# Tuning a nanobody against a Marivita rhodanese domain

The target was a rhodanese domain-containing protein from Marivita. Its binding site combined an exposed strand with neighbouring helices and loops.

Target sequence: MVSVRRSVIAAAIAAGGSVSAQSAAITENANAFKFSMNGVEMLITRSGPTCPSSCIQPMTPAAGVETLGELEVIAFLQNAVSNGTGLLIDVRMPATFSSGSVPGAVNVPVATFQPENPYRADLLSALGVSNPETSPNFAAAFSLAIFGSGPDDVSARDAIQHLLAAGYPPGKIKYYRAGASTWSALGLNIAVGQ

Starting nanobody: DVQLVESGGGSVQAGGSLRLSCAASGKTFNLLRVGWFRQAPGKEREGVAAGYSVSGITYYADSVKGRFTVSLDNAENTVYLQMNSLKPEDTALYYCAAARSLLLPILSKDSYRYWGQGTQVTVSS

The two are predicted to dock like this:
């Protein structure tokens, strides 16, 4: 009477033990969230690759900046853009914008927002900021909705962070994270030849 | 989807004035800026003046600063270039240009997508 199979099971367990240690970050500071439901503790975790430039993870671009879905972008077009108080900004390269973008968008390539840009005052003027080189006044500045190519494209987030560093009010900035690829994948029309 | 038509060119003696107009039509509602360029025979097209519709900020080439003024009439969808104290060196074909993309520098021809046909300005000595 001999239980000889203990060593084979132990080897298989050692090979599979790495999965529990590899929860990916949900946010910069959290790998898991927990809550109780009817006395039962529950977890929200993330699996997926470690996030260099191309991965998708939950995020906001900054405190006070609203994230939009497609219906909120449409409402922004119908109200702020239509009333001349808002701009829908595509931060992709000009050739990509010209090949197809959200109807009513204007193109401000992401590199234009960099703090080292010697023409940064011209950018702020184009966005309706007065006295951009001395005492920037944002009272007449456009409300902005900003997007890039898709959810894994950090360019729109980077543009937003640069605008905030320049003093742009967070309440005047909105983030369309899903971007041009999702707009098109949902069957919404695009404007071409711009 | 944007058409630009210049008018107001002509011949004038040195020290005279002309006012150029640029009428914009089509999908003009999201144009960020309008600029004026000129090209003398055998020379490259050069930026003369530009402006933004919202801030009222304007830019001028050094050769025209203090003599030329850009203004916008949003109700008529028209941009003007007032040219005073004209010199023979101002003789050129003048173009209106517009953009939806904010490329810099503002007086670079490569920063503009839409172009008019041009209007001739001739300044005699």

Numbering runs sequentially along each chain, without an antibody scheme. Every structure and outcome here was computed, and none was confirmed by experiment.

## 1. Leu102 and Pro105

Mutating Leu102 to Tyr and Pro105 to Ala weakened predicted binding. In CDR3, Leu102 had paired backbones with target Asn107 and touched Val108 and Leu123, while Pro105 rested on target Tyr119. The variant could not be placed reliably, leaving the cause unclear, and was dropped.

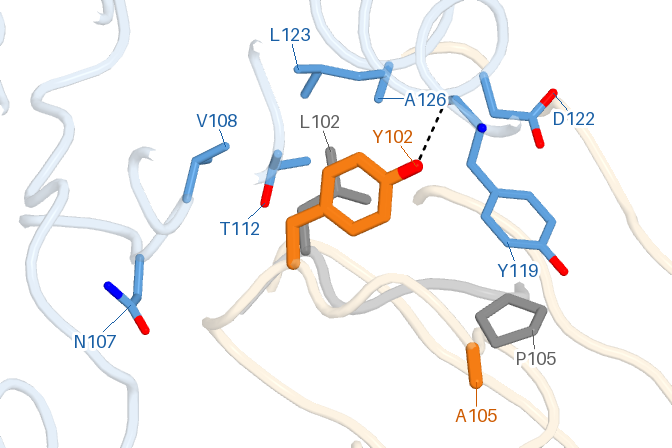
Leu102 to Tyr and Pro105 to Ala near target Asn107 and Tyr119, with old side chains gray, new ones orange and target residues blue. Dashes in these pictures mark polar contacts in a single prediction; a bond that most other predictions lack is treated as absent in the text.

## 2. Asn30

For Asn30 to Gln in CDR1, predicted affinity stayed about level. The longer amide gave up a hydrogen bond to the target's Ala105 backbone and only grazed Gly104 and Val106. Asn30 stayed.

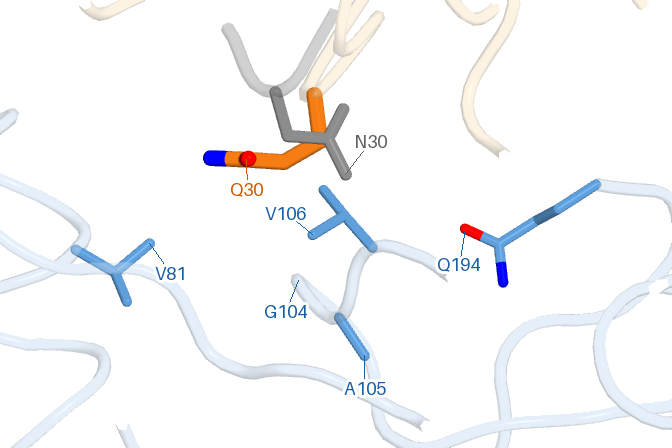
Asn30 to Gln near target Ala105 and Val106.

## 3. Tyr52 and Ile57

Changing Tyr52 to Phe and Ile57 to Arg in CDR2 favored predicted binding. Phe52 still lay against target Ala126, suggesting the hydroxyl was dispensable, while Arg57 kept contact with target Ser125 and added a hydrogen bond to it. Either could have helped, and both entered the current lead.

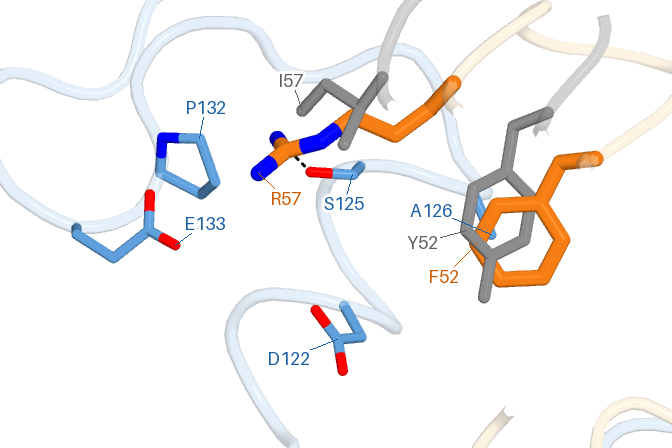
Tyr52 to Phe and Ile57 to Arg beside target Ser125 and Ala126.

## 4. Arg33

Given Arg33 to Thr in CDR1, binding was expected to improve. Neither residue touched the target steadily, so the effect was presumably indirect. Binder Ser101 gained contact with target Pro94, but other contacts were lost. Thr33 was kept.

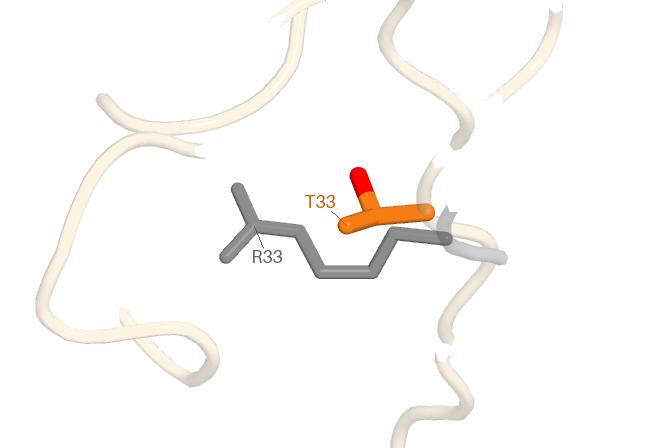
Arg33 to Thr, with no target residue close enough to draw.

## 5. Ser101 and Arg113

With Ser101 to Phe and Arg113 to Ala, the modelled grip was far worse. Phe101 lost serine's hydrogen bond to target Asn107 and its contact with Pro94, perhaps because the ring was too bulky. Arg113 had only brushed target Ser98, and alanine made no lasting contact. Both were discarded.

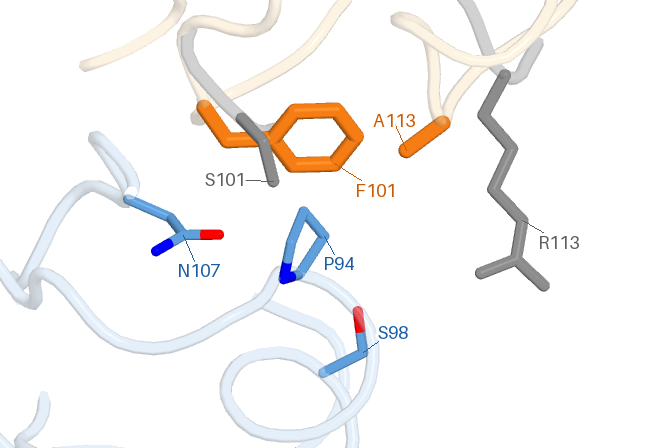
Ser101 to Phe and Arg113 to Ala near target Pro94, Ser98 and Asn107.

## 6. Arg57 and Leu103

Arg57 to Ser with Leu103 to Pro gave much weaker computed binding and was dropped. Ser57 traded a hydrogen bond to the target's Val129 backbone for bonds to Ser125. Pro103 lost leucine's contact with target Pro109, and its rigid backbone may have distorted CDR3.

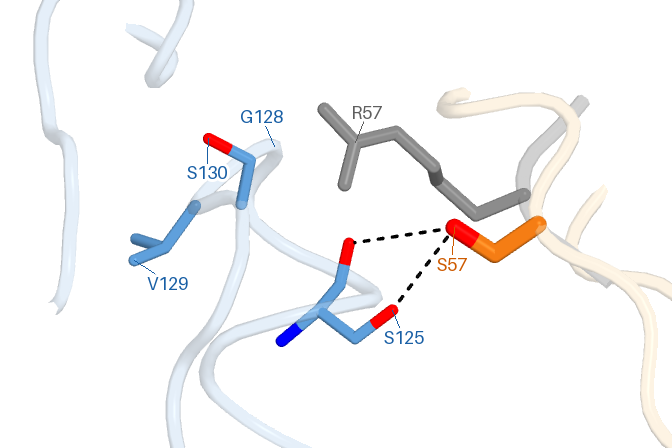
Arg57 to Ser near target Ser125 and Val129.

## 7. Phe52 and Ile106

For Phe52 to Ala and Ile106 to Asn, predicted affinity fell sharply. Phe52 had covered target Ala126, while Ile106 had no regular target contact and may have supported CDR3 instead. No dependable pose emerged to test either explanation, and the current lead stood.

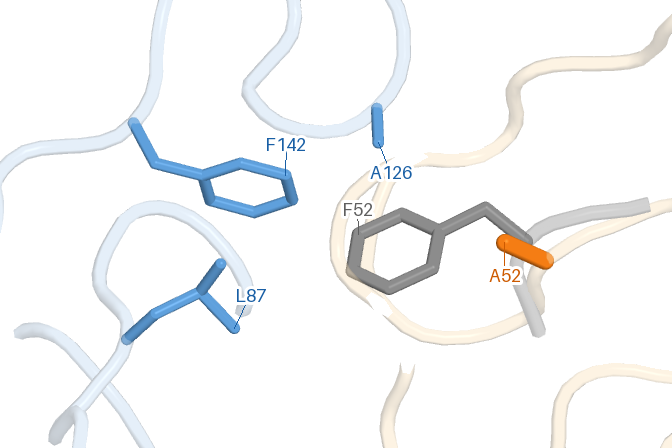
Phe52 to Ala, laid onto the earlier design's pose, near target Leu87, Ala126 and Phe142.

## 8. Ser101

Ser101 to Thr was favorable for predicted binding and was adopted. Threonine preserved the hydrogen bond to target Asn107 and the contact with Pro94, and also reached Pro109. Its extra methyl probably filled space beside these prolines without sacrificing the hydroxyl.

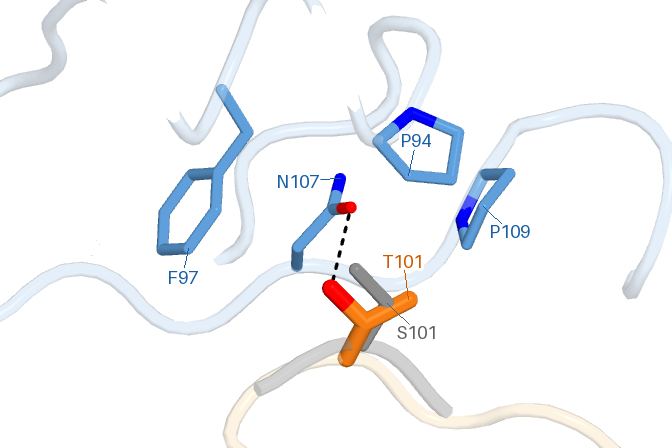
Ser101 to Thr among target Pro94, Asn107 and Pro109.

## 9. Tyr59 and Leu104

Given Tyr59 to Ile and Leu104 to Ala, much poorer binding was expected. Ile59 still touched target Asp122 but could not hydrogen-bond to it as tyrosine had. Ala104 retained target Tyr119 but fell short of Asp122 and Leu123. Either loss could have mattered, and neither mutation was kept.

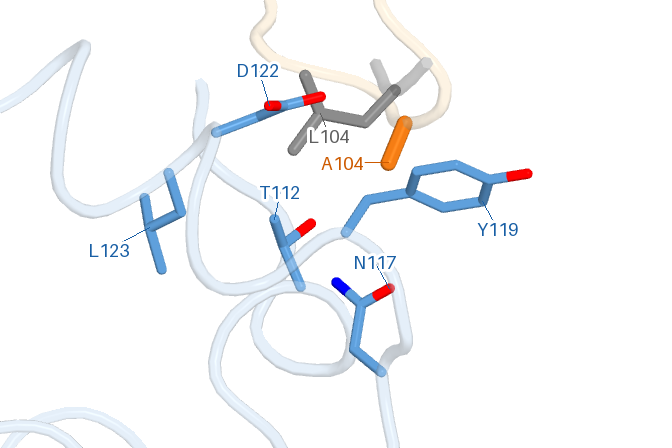
Leu104 to Ala near target Tyr119, Asp122 and Leu123.

## 10. Asn30 and Arg100

With Asn30 to Lys and Arg100 to His, the modelled hold was worse than the current lead's. Lys30 lost asparagine's hydrogen bonds to target Ala105 and Gln194. Arg100 had lain against target Phe97 and Gln194 and paired backbones with Asn107, whereas histidine only skimmed Phe97 and Asn107. Both were dropped.

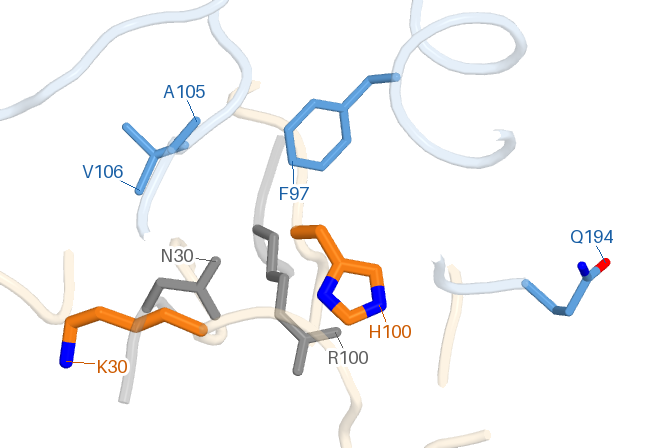
Asn30 to Lys and Arg100 to His near target Phe97, Ala105 and Gln194.

## 11. Leu32

Leu32 to Gln in CDR1 greatly weakened computed binding, so leucine stayed. Glutamine still touched target Val106, but a polar amide probably suited that greasy side chain poorly. Binder Asn30 and Ser55 also lost hydrogen bonds to the target backbone.

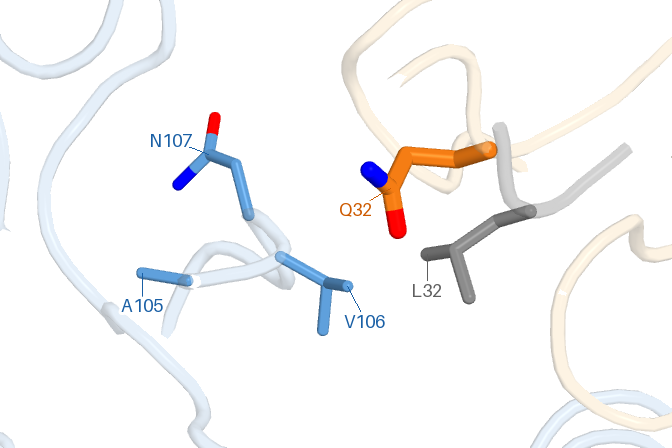
Leu32 to Gln beside target Val106.

## 12. Arg100

For Arg100 to Ser, predicted affinity hardly moved. Serine lost contact with target Gln194 but kept Phe97 and the backbone pairing with Asn107, which suggests the pairing mattered more than the charge. The current lead retained arginine.

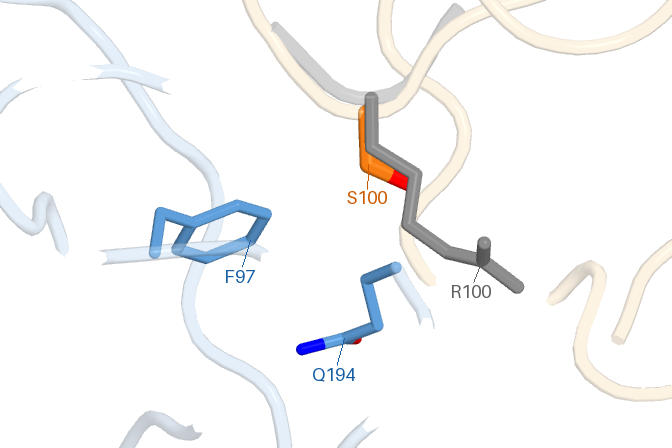
Arg100 to Ser near target Phe97 and Gln194.

## 13. Asn30

Asn30 to Gly was unfavorable for predicted binding and was set aside. Hydrogen bonds to target Ala105 and Gln194 vanished, leaving a faint touch on Val106. Since glutamine had been tolerated earlier without the Ala105 bond, glycine's flexibility may also have contributed.

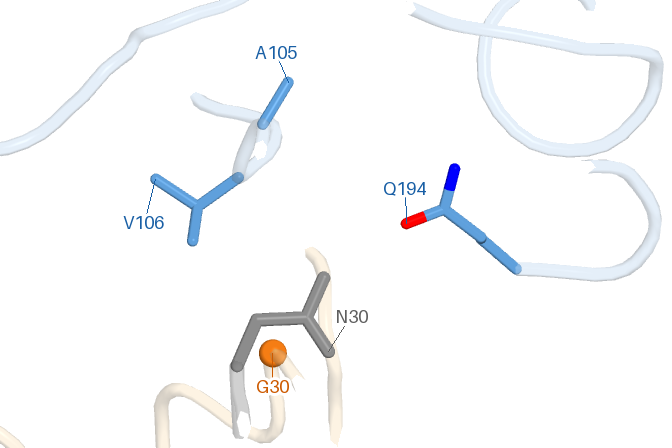
Asn30 to Gly near target Ala105, Val106 and Gln194.

## 14. Val54 and Arg57

Given Val54 to Thr and Arg57 to Val, tighter binding was expected. Threonine, shaped like valine but bearing a hydroxyl, kept target Phe142, reached Leu87 and hydrogen-bonded to the Ala126 backbone. Val57 stayed against target Ser125 without arginine's hydrogen bond. Their shares could not be separated, and both joined the current lead.

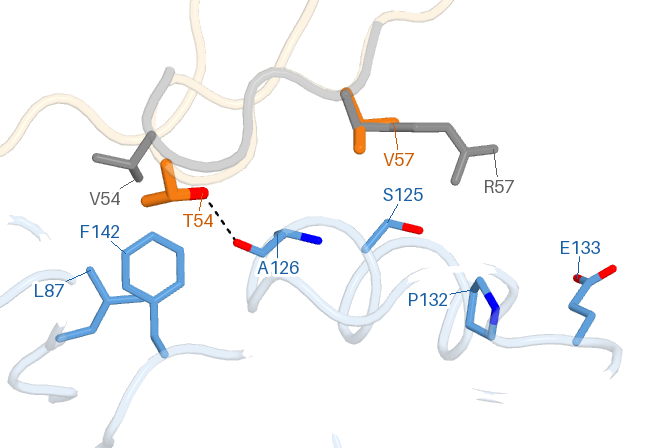
Val54 to Thr and Arg57 to Val near target Leu87, Ser125, Ala126 and Phe142.

## 15. Leu103

With Leu103 to Ala, modelled binding was weaker, so leucine stayed. It had made only glancing contact with target Pro94, and alanine made no stable contact. So small a difference did not readily explain the decline.

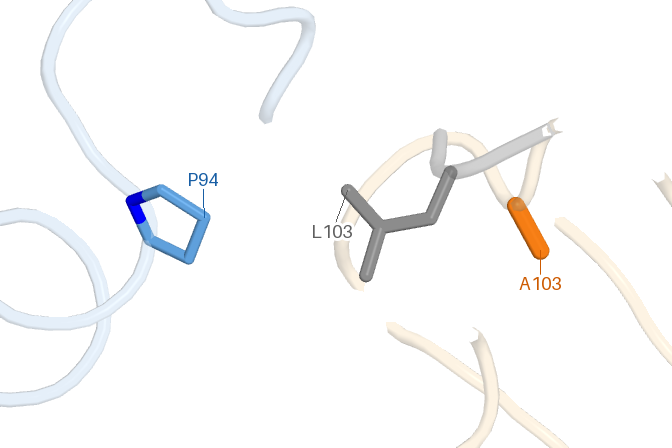
Leu103 to Ala near target Pro94.

## 16. Tyr59 and Leu102

Tyr59 to Lys with Leu102 to Tyr lowered computed affinity and was dropped. Lys59 replaced the hydrogen bond to target Asp122 with a salt bridge. Tyr102 kept target Asn107 and Leu123 but exchanged Val108 and Ala126 for Thr112 and Asp122. Binder Thr101 and Leu104 each lost packing, suggesting the larger ring displaced its neighbours.

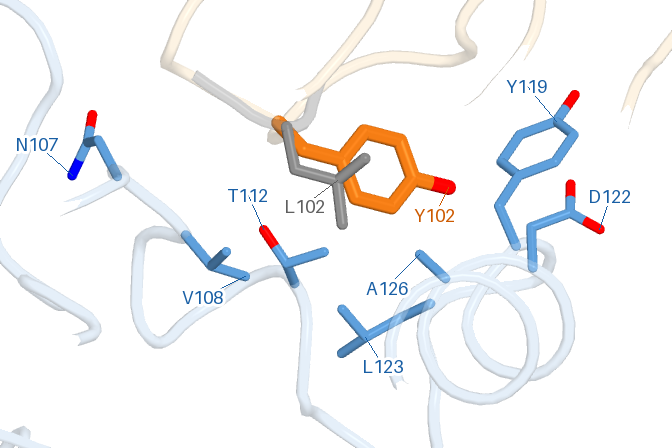
Leu102 to Tyr among target Val108, Thr112, Asp122 and Leu123.

## 17. Thr54 and Leu104

For Thr54 to Asp and Leu104 to Tyr, predicted affinity dropped steeply. Asp54 lost target Leu87 and the Ala126 hydrogen bond, leaving a charge against nonpolar Phe142, which was probably costly. Tyr104 added hydrogen bonds to the target backbone at Asp122 and Leu123, but may have crowded the site. Neither was kept.

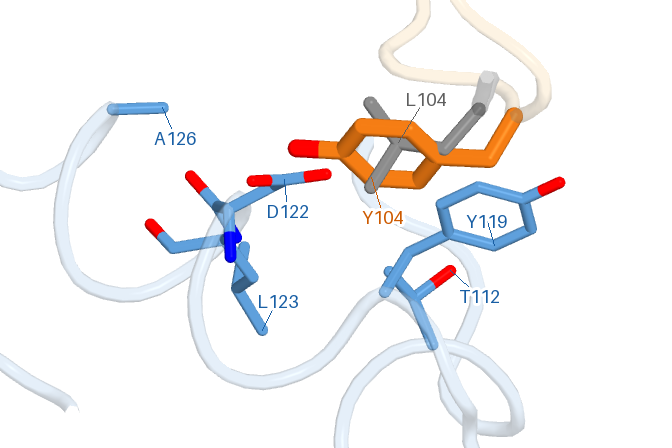
Leu104 to Tyr near target Tyr119, Asp122 and Leu123.

## 18. Ser55 and Thr101

Changing Ser55 to Asn and Thr101 to Ser worked against predicted binding, and both were discarded. Asn55 still hydrogen-bonded to the target's Ser125 backbone but left Ala126. Ser101 lost target Pro109, consistent with the methyl's value in step 8.

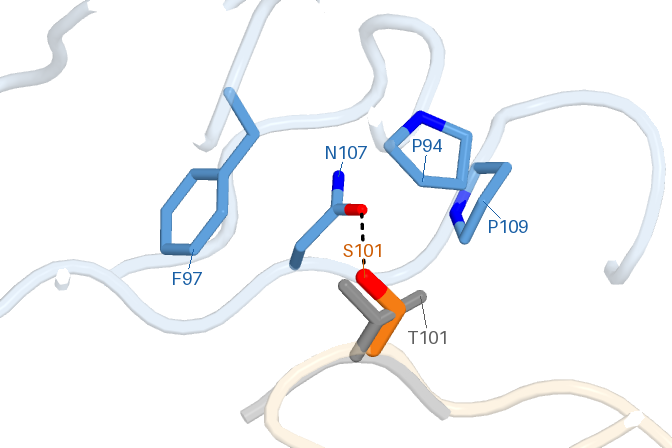
Thr101 to Ser among target Pro94, Asn107 and Pro109.

## The final design

The best design came from step 14 and carried Thr33, Phe52, Thr54, Val57 and Thr101. It had a confidently modelled interface and far better predicted binding than the start.

Final nanobody: DVQLVESGGGSVQAGGSLRLSCAASGKTFNLLTVGWFRQAPGKEREGVAAGFSTSGVTYYADSVKGRFTVSLDNAENTVYLQMNSLKPEDTALYYCAAARTLLLPILSKDSYRYWGQGTQVTVSS

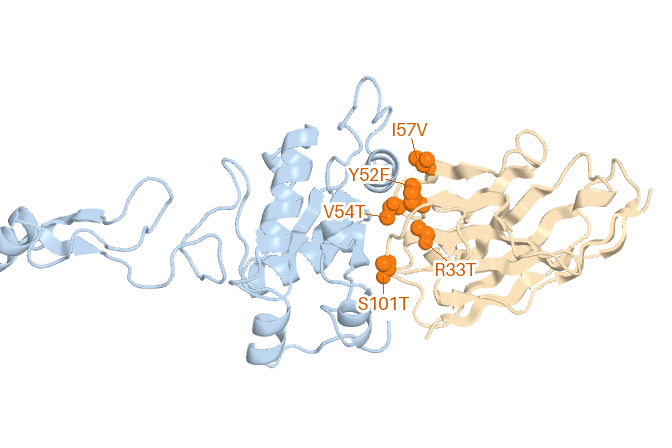
The final complex, with the target pale blue, the binder pale orange and side chains that differ from the start as orange spheres.

## What this target wants

The predictions favored CDR3 pairing its backbone with target Asn107 through binder positions 100 and 102. Between them, threonine at 101 supplied a hydroxyl for target Asn107 and a methyl suited to the nearby prolines. Leucines at 102 to 104 were preferred, although only 103 was tested alone.

In CDR1, the predictions favored nonpolar Leu32 against target Val106, an amide at 30, and threonine over arginine at 33. In CDR2, the preferred combination placed Phe52 on target Ala126, small uncharged residues at 54, 55 and 57, and Tyr59 within hydrogen-bonding reach of target Asp122.

The clearest mutations to avoid were glutamine at 32, glycine at 30 and alanine at 103. Aromatic rings at 101, 102 or 104, aspartate at 54 and alanine at 52 also accompanied weaker predicted binding, but only in pairs, so their individual costs remained uncertain.